# Mutating a nanobody against an MmcQ/YjbR family protein

The target is an MmcQ/YjbR family DNA-binding protein from Iodobacter.

Target sequence: MDIEATKNYCRSLAGASEKVFAAPANIHVFYVGDKQFAWFKTSQPEQGRLSIRSAAERFLELTDQEGIKPARYMQRFHWISISDLTSKESGFIRMLIDESYQKAFSNLTKKTQKNIKPVNS

Starting nanobody, numbered sequentially along the chain: QVQLQESGGGLVQAGGSLRLSCAASERISSLNYMGWFRQGPGKEREFAAAINGFIGSTYYADSVKGRFTISRDNDKNTVYLQMNSLKPDDTAVYYCAAVKKLDLYKGFTPSGFNYWGQGTQVTVSS

In silico complex, binder last:
Amino acid sequence: MDIEATKNYCRSLAGASEKVFAAPANIHVFYVGDKQFAWFKTSQPEQGRLSIRSAAERFLELTDQEGIKPARYMQRFHWISISDLTSKESGFIRMLIDESYQKAFSNLTKKTQKNIKPVNS
Amino acid sequence: QVQLQESGGGLVQAGGSLRLSCAASERISSLNYMGWFRQGPGKEREFAAAINGFIGSTYYADSVKGRFTISRDNDKNTVYLQMNSLKPDDTAVYYCAAVKKLDLYKGFTPSGFNYWGQGTQVTVSS
């Protein structure tokens, strides 16, 4: 999936916001409420690498795929990193982002969840 | 457990439109995905469209992109398939399907879905 198209998809999700963190972090972060659901690396090496949440039961099967690894410093939280988005099917990448967003959303307070009304819920 | 009932099939001329409905016995937001598969004469059942039950994001087979639209009405526990610009090749039995937790390795294939409707015939005449 194209990297800018992937960012646009993240941006389109209900209640999505974003912030860019410069050096030393060098990440472009997407949030729902106060919870992060996607990071894009903004610097070399691996500029454009996507990091997202995964369900604990999916973590091992996802990290077995070529180009998908545990996210650095976040393995115990079951974050994964995808180093080459362009080699992956766009539907597959969107499904992974949907799951990450849903997990982040589920960690919000009930009040915040009600204030963020997914268009199709 | 999840019961699915399709409606809206029929005969239509090429270039015409048809809307299929699928009523679910559970809330759509409790299902990981709902969607439509189709099986044409002499062909295997193939993916047409799906919708994420919680987020509402939509997915389409390349053969129907731009012509078919999947949507939902949560209050009625119903998913719709709006089919426009119909071609004779769209002639098939259309099946509503659902899954509570999609296996990402199976993806949008028949083996990835656990609950099925009875099917509704769509026939597109030239």

Every structure and binding outcome described here is computed rather than measured.

## Isoleucine in place of Leu104

The binder's Leu104, in CDR3, rests against the target's Arg58 and Met95. What does isoleucine do in its place?

Predicted affinity holds steady, so leucine stays. Isoleucine touches the target's Leu62 and Phe92 instead, and the binder's Lys101 stops leaning on target Arg58. The mutation seems to trade one set of nonpolar contacts for a comparable one.

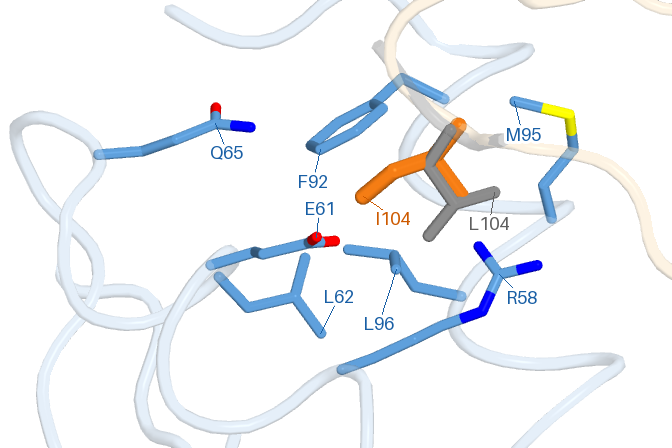
Isoleucine (orange) in place of Leu104 (gray), with target residues in blue, including Arg58, Leu62, Phe92 and Met95. Only one of the repeated predictions is pictured each time, with dashes for its possible hydrogen bonds; the text counts only contacts that most of the models share.

## Asparagine in place of Gly56

Gly56, in CDR2, only grazes the target's Asn120. How does asparagine fare here?

Predicted binding is about the same, and glycine is kept. Asn56 makes a backbone-to-backbone hydrogen bond with target Pro118. The binder's Ile55 and Arg72 reach target Pro118 and Val119 respectively, and its Ser57 bonds to target Tyr9, yet these additions bring no evident benefit.

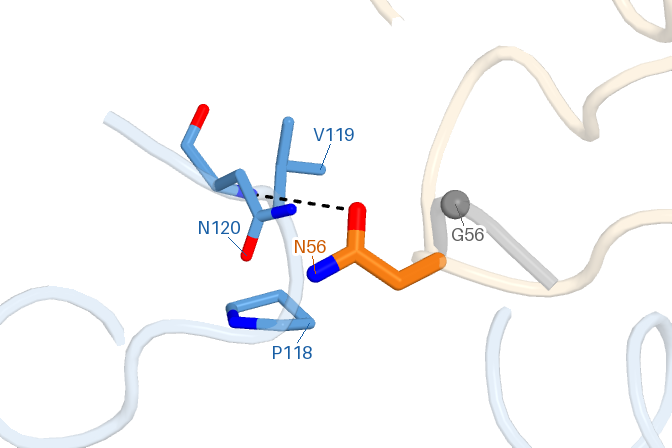
Asparagine in place of Gly56, beside the target's Pro118, Val119 and Asn120.

## Threonine in place of Lys101

Lys101, in CDR3, forms a salt bridge with the target's Glu57 while lying against its like-charged Arg58. What follows from putting threonine there?

Predicted affinity hardly moves, and lysine remains. Threonine merely brushes target Arg58. Attraction and repulsion disappear together, so their effects may cancel.

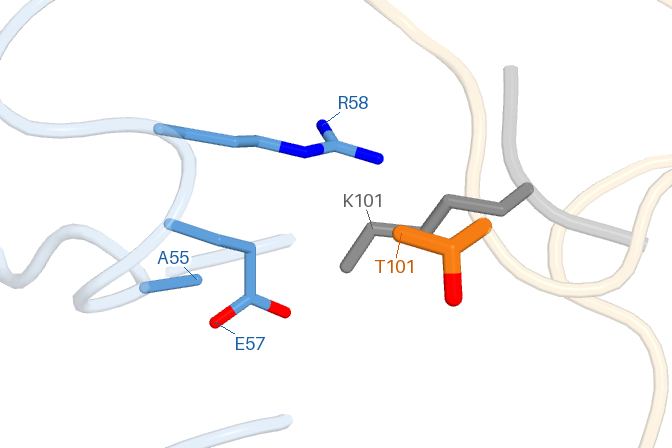
Threonine in place of Lys101, with the target's Ala55, Glu57 and Arg58.

## Tryptophan in place of Tyr33

Tyr33, in CDR1, sits against the target's Met95. What happens with the larger ring system of tryptophan?

Predicted affinity falls sharply, and the working design keeps tyrosine. The mutant cannot be placed reliably on the target, so its contacts are unknown. One possibility is that tryptophan is too bulky for the space beside this target helix.

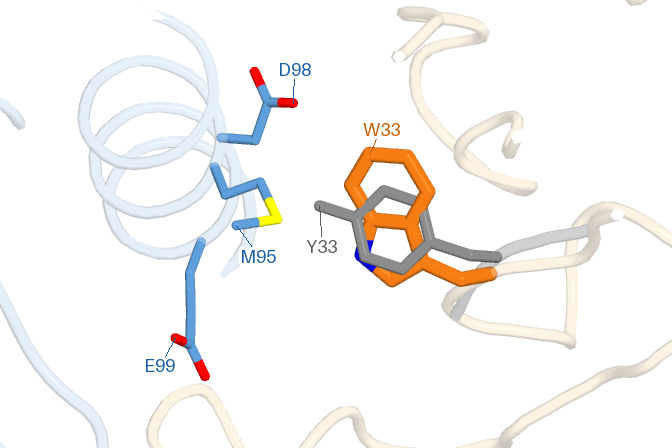
Tryptophan in place of Tyr33, with the target's Met95, Asp98 and Glu99.

## Glutamate in place of Asp103

Asp103, in CDR3, lies near another negative charge, the target's Glu61. Does lengthening it to glutamate matter?

This round leaves predicted binding essentially unchanged, and aspartate stays. Glutamate avoids the close like charge and skims target Arg58, but the binder's Tyr105 loses its hydrogen bond to the backbone of target Glu61. That loss may offset any relief.

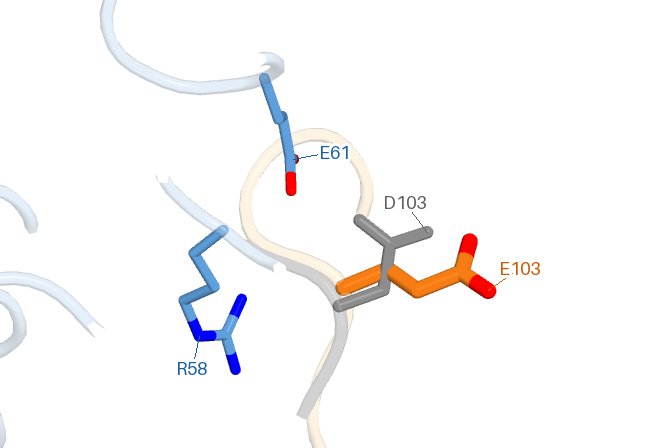
Glutamate in place of Asp103, with the target's Arg58 and Glu61.

## Lysine in place of Tyr105

Tyr105, in CDR3, touches the target's Glu61 and Gln65 and hydrogen-bonds to the Glu61 backbone. How does a positively charged lysine compare?

The two are about level in predicted affinity, so tyrosine is retained. Lysine lies along target Glu61 without a salt bridge. Tyrosine's hydrogen bond therefore appears dispensable.

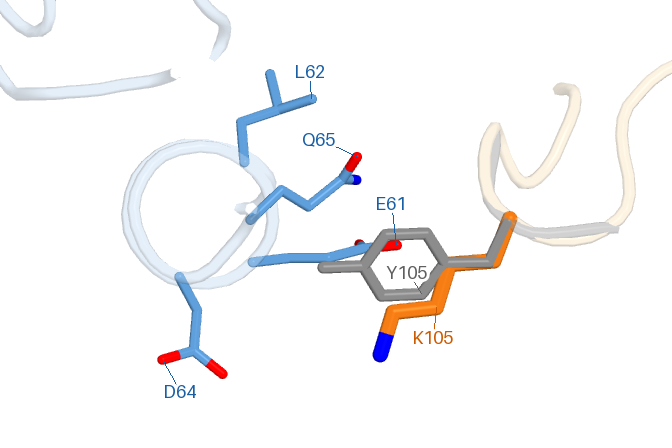
Lysine in place of Tyr105, with the target's Glu61, Leu62, Asp64 and Gln65.

## Valine in place of Leu102

Leu102, in CDR3, contacts the target's Met95, and its backbone hydrogen-bonds to target Arg58. What is the effect of the shorter valine?

Predicted affinity rises, and Val102 enters the working design. Both contacts persist, and the binder's Ser57 gains a hydrogen bond to target Tyr9. That bond also appeared with Asn56 to no advantage, so the contacts do not fully explain the gain. A compact, beta-branched side chain may help the loop settle.

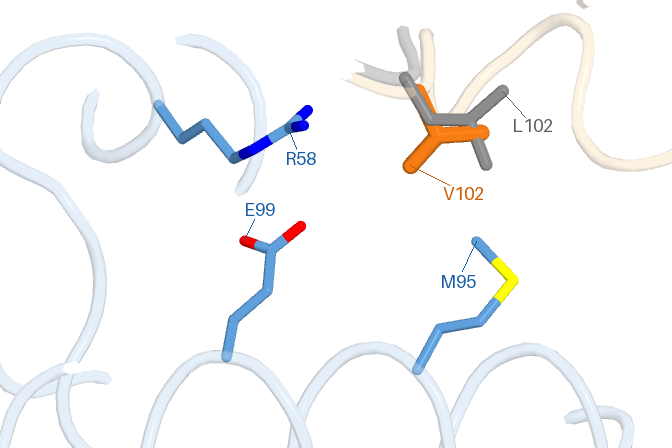
Valine in place of Leu102, with the target's Arg58, Met95 and Glu99.

## Arginine in place of Asn32

Asn32, in CDR1, initially hydrogen-bonds to the target's Glu99 but has no stable partner in the current working design. What does arginine do there?

Predicted binding is weaker, and the mutation is dropped. Arginine forms a salt bridge with target Glu99, and the binder's Asn52 and Ile55 pick up target Gln102. However, the binder loses Ser57's bond to target Tyr9, Lys101's salt bridge to target Glu57 and Val102's contact with target Met95. Accommodating the long side chain probably shifts the binder at a cost greater than the reward.

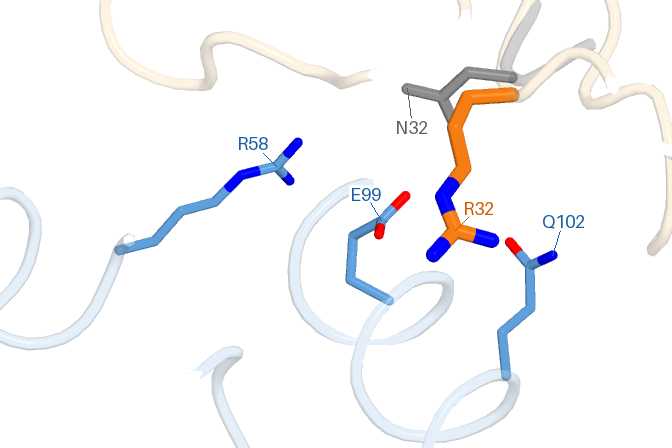
Arginine in place of Asn32, with the target's Arg58, Glu99 and Gln102.

## Phenylalanine in place of Asn52

Asn52, in CDR2, makes only glancing contact with the target's Asp98. How does the design respond to phenylalanine?

Predicted affinity falls steeply, so asparagine stays. No dependable bound arrangement emerges. A large nonpolar ring may crowd the target's Asp98 and deny its charge a polar neighbor.

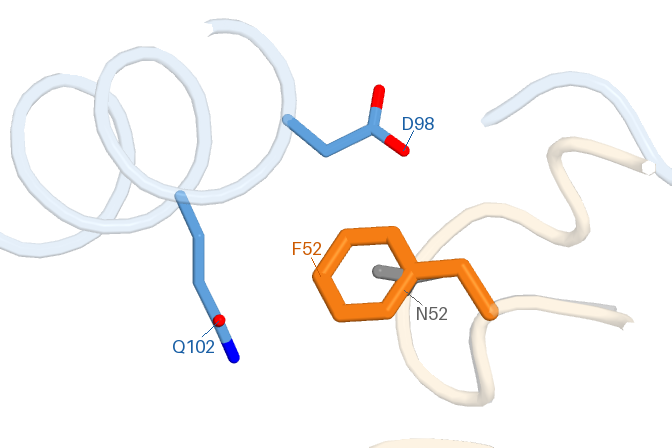
Phenylalanine in place of Asn52, with the target's Asp98 and Gln102.

## Tryptophan in place of Gly53

Gly53, in CDR2, has no consistent contact with the target. What comes of placing tryptophan there?

The result is weaker predicted binding, and glycine remains. Tryptophan finds no lasting partner either, so contacts do not account for the decline. The loop may need glycine's small size or backbone freedom.

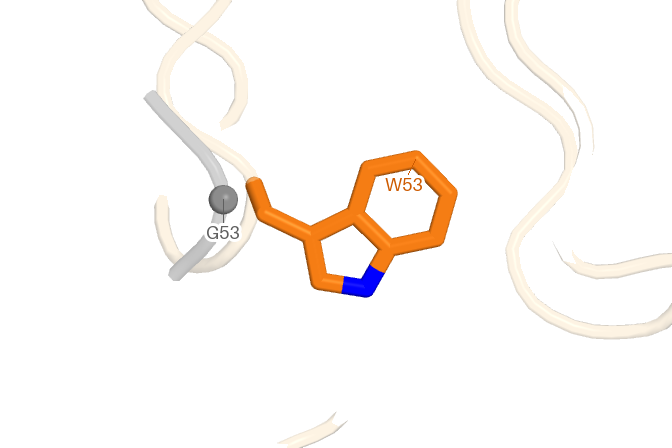
Tryptophan in place of Gly53, with no target residue near enough to be drawn.

## Lysine in place of Phe54

Phe54, in CDR2, lies against the target's Gln102 and Phe105. What if lysine replaces it?

Predicted binding is far weaker, and phenylalanine is kept. Lysine still reaches target Gln102 but not target Phe105, while the binder's Ile55 gains contact with target Gln102 and a backbone hydrogen bond to target Lys117. A flexible, charged chain is probably a poor substitute for a ring covering this helix surface.

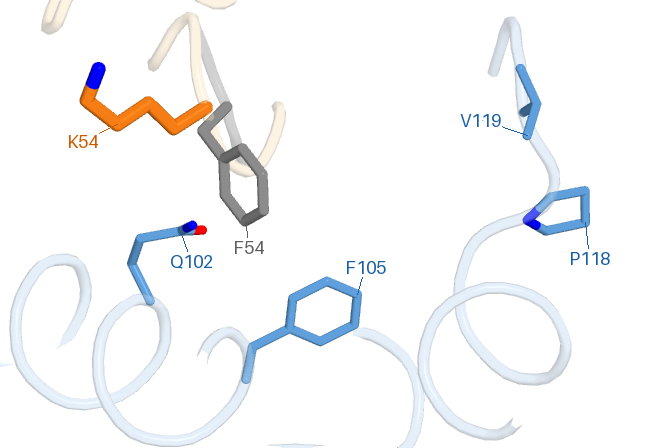
Lysine in place of Phe54, with the target's Gln102, Phe105, Pro118 and Val119.

## Aspartate in place of Val102

Val102, in CDR3, touches the target's Met95 and bonds through its backbone to target Arg58. How does aspartate fare near that arginine?

Predicted affinity falls a long way, and valine stays. Aspartate holds no stable contact. The binder's Tyr105 takes up target Arg58 and Met95, its Lys101 leaves target Glu57 and Arg58, and its Ser57 loses target Tyr9. The loop seems to rearrange rather than bury a charge against methionine.

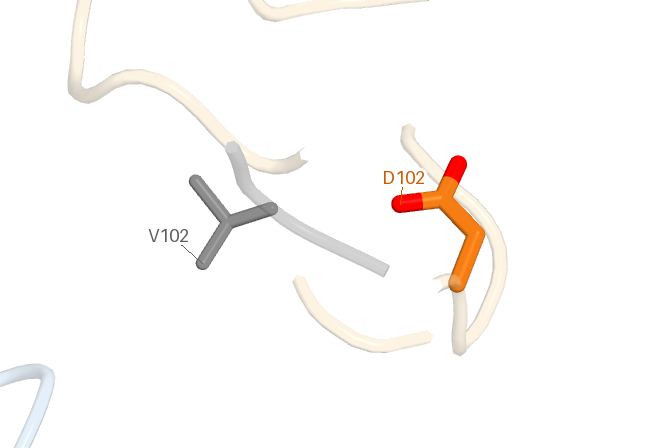
Aspartate in place of Val102, with the old binder overlaid on the new pose and no target residue near enough to be drawn.

## Isoleucine in place of Asn32

Asn32, in CDR1, still lacks a steady partner on the target. What does a nonpolar isoleucine do here?

This round gives much weaker predicted binding, and asparagine is retained. The modelled complex is too uncertain to supply contacts. Since arginine also lowers predicted affinity, a small polar residue may best suit the loop's shape or its charged surroundings.

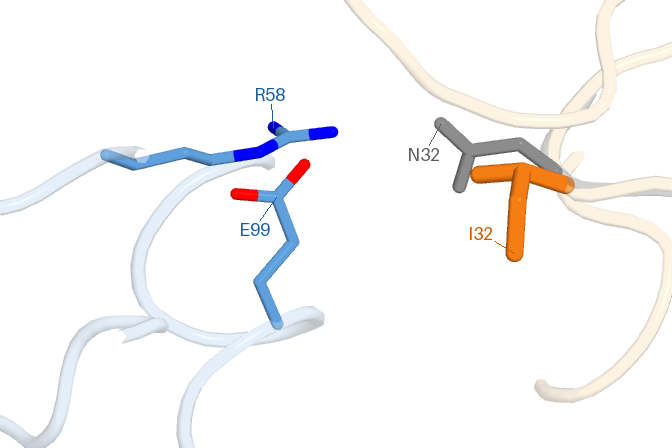
Isoleucine in place of Asn32, with the target's Arg58 and Glu99.

## Phenylalanine in place of Tyr105

In the working design, CDR3's Tyr105 now simply rests on the target's Glu61. What happens when phenylalanine, which lacks the hydroxyl, takes its place?

Predicted binding is stronger, and the mutation is carried forward. The ring keeps target Glu61 and adds target Gln65 and Phe92. Without a hydroxyl needing water or a bonding partner, it can probably nestle closer to the target's aromatic surface, an advantage lysine would not share.

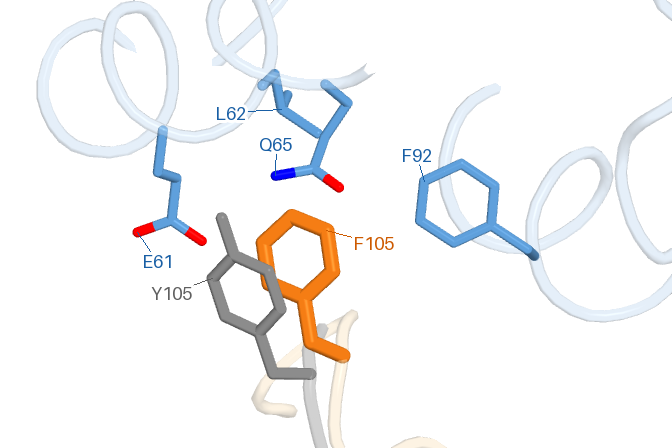
Phenylalanine in place of Tyr105, with the target's Glu61, Leu62, Gln65 and Phe92.

## Histidine in place of Tyr59

Tyr59, in CDR2, leans on the target's Arg94 and hydrogen-bonds to its Asp98. How does histidine compare?

Predicted affinity rises greatly, and His59 joins the working design. Histidine preserves both interactions, adds a hydrogen bond to target Arg94 and touches target Tyr9. The binder's Ile55 and Phe108 gain target Gln102 and Gly91 respectively, while its Lys101 stops resting on target Glu57. A smaller ring that can both donate and accept hydrogen bonds plausibly suits the neighboring arginine and aspartate.

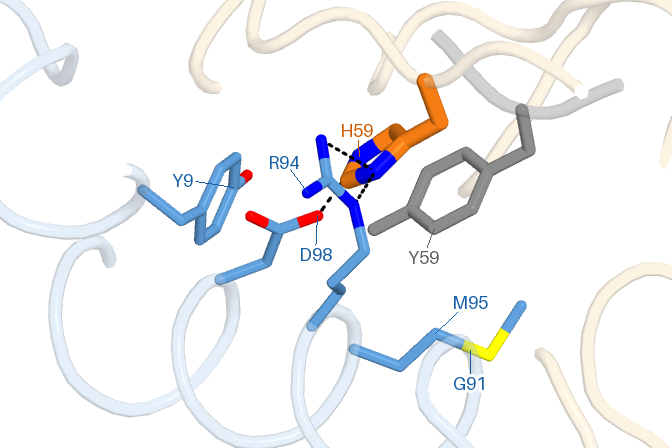
Histidine in place of Tyr59, with target residues including Tyr9, Arg94 and Asp98.

## Leucine in place of Ile55

Ile55, in CDR2, contacts the target's Asp98, Tyr101 and Gln102. Does its isomer leucine behave differently?

Predicted affinity falls, so isoleucine stays. Leucine touches the same residues, leaving the difference unexplained by contacts. Branching nearer the backbone may give a closer fit or a steadier loop.

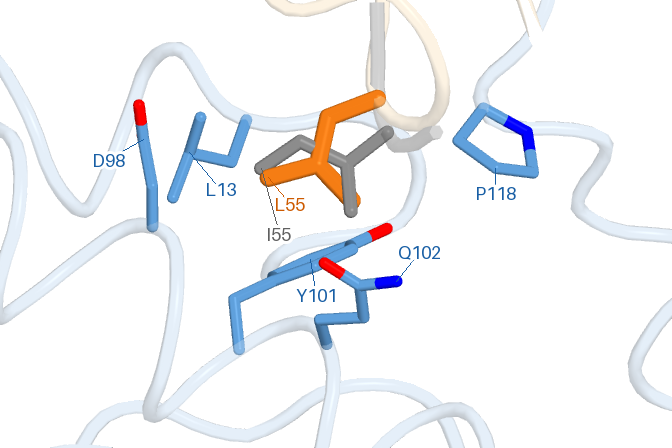
Leucine in place of Ile55, with target residues including Asp98, Tyr101 and Gln102.

## Methionine in place of Phe108

Phe108, in CDR3, covers the target's Gly91 and Met95. What changes with methionine, also nonpolar but more flexible?

Binding is predicted to be weaker, and phenylalanine remains. Methionine keeps only target Met95. The binder's Thr58 and His59 lose their hydrogen bonds to target Arg94, His59 leaves target Tyr9, and the binder's Lys65 approaches the like-charged Arg94. The flat ring over glycine may brace the binder so that CDR2 stays aligned.

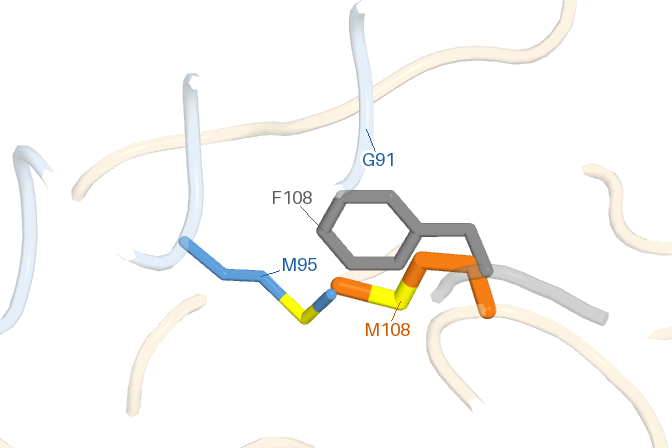
Methionine in place of Phe108, with the target's Gly91 and Met95.

## Phenylalanine in place of Ser57

Ser57, in CDR2, sits against the target's Tyr9 and hydrogen-bonds to both it and target Asp98. What does phenylalanine do in this spot?

Predicted affinity falls, and serine is kept. The ring reaches the target's Leu13, Ala14 and Tyr101, but serine's hydrogen bonds vanish, as does one from the binder's Asn52 to target Asp98. The new nonpolar contact apparently cannot repay the disrupted polar network.

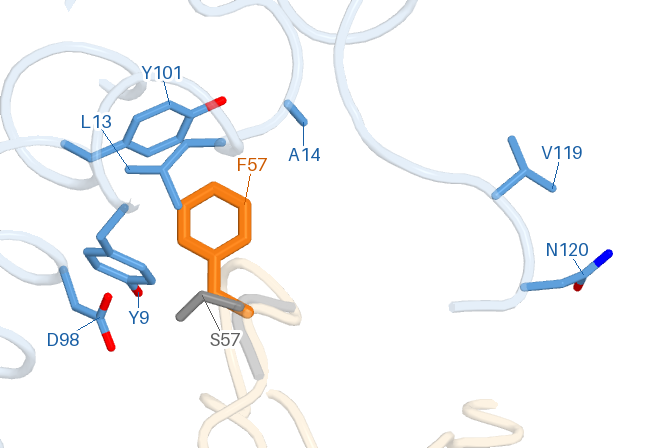
Phenylalanine in place of Ser57, with target residues including Tyr9, Leu13, Ala14, Asp98 and Tyr101.

## What this target wants from a binder

The best design overall carries histidine in place of Tyr59, valine in place of Leu102 and phenylalanine in place of Tyr105. Its predicted binding is far stronger than the starting nanobody's, and its interface is modelled with confidence.

Final sequence: QVQLQESGGGLVQAGGSLRLSCAASERISSLNYMGWFRQGPGKEREFAAAINGFIGSTHYADSVKGRFTISRDNDKNTVYLQMNSLKPDDTAVYYCAAVKKVDLFKGFTPSGFNYWGQGTQVTVSS

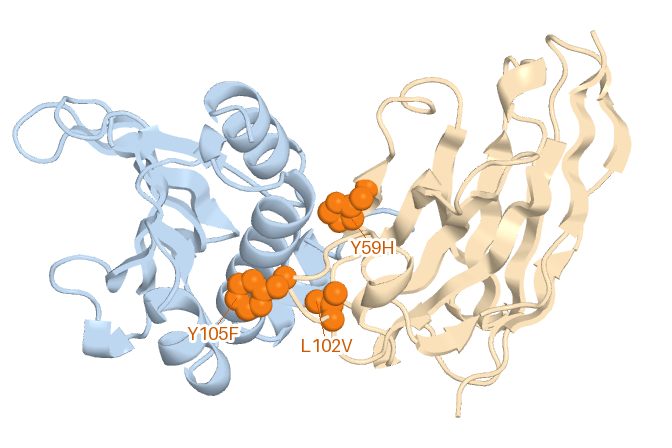
The whole final complex, with the target in pale blue, the binder in pale orange and the side chains that differ from the start as orange spheres.

The predictions favor compact polar side chains around the target's Tyr9, Arg94 and Asp98. The binder's Tyr33, Asn52, Ser57 and His59 all hydrogen-bond to target Asp98, while His59 and the Thr58 backbone hold target Arg94. Further along that target helix, near Tyr101 and Gln102, they favor an aromatic ring at binder position 54 and isoleucine at 55.

In CDR3, they favor nonpolar side chains of particular shapes. The binder's Val102, Leu104 and Phe108 gather around target Met95, and its Phe105 reaches target Phe92. Position 104 accepts isoleucine too, and the mutations tried at 101 and 103 make little difference.

The predictions argue against extra bulk at binder positions 33, 52, 53 and 57, lysine at 54, aspartate at 102 and methionine at 108. They also favor leaving the binder's Asn32 and Gly53 alone, since a residue without a steady target contact is not necessarily free to change.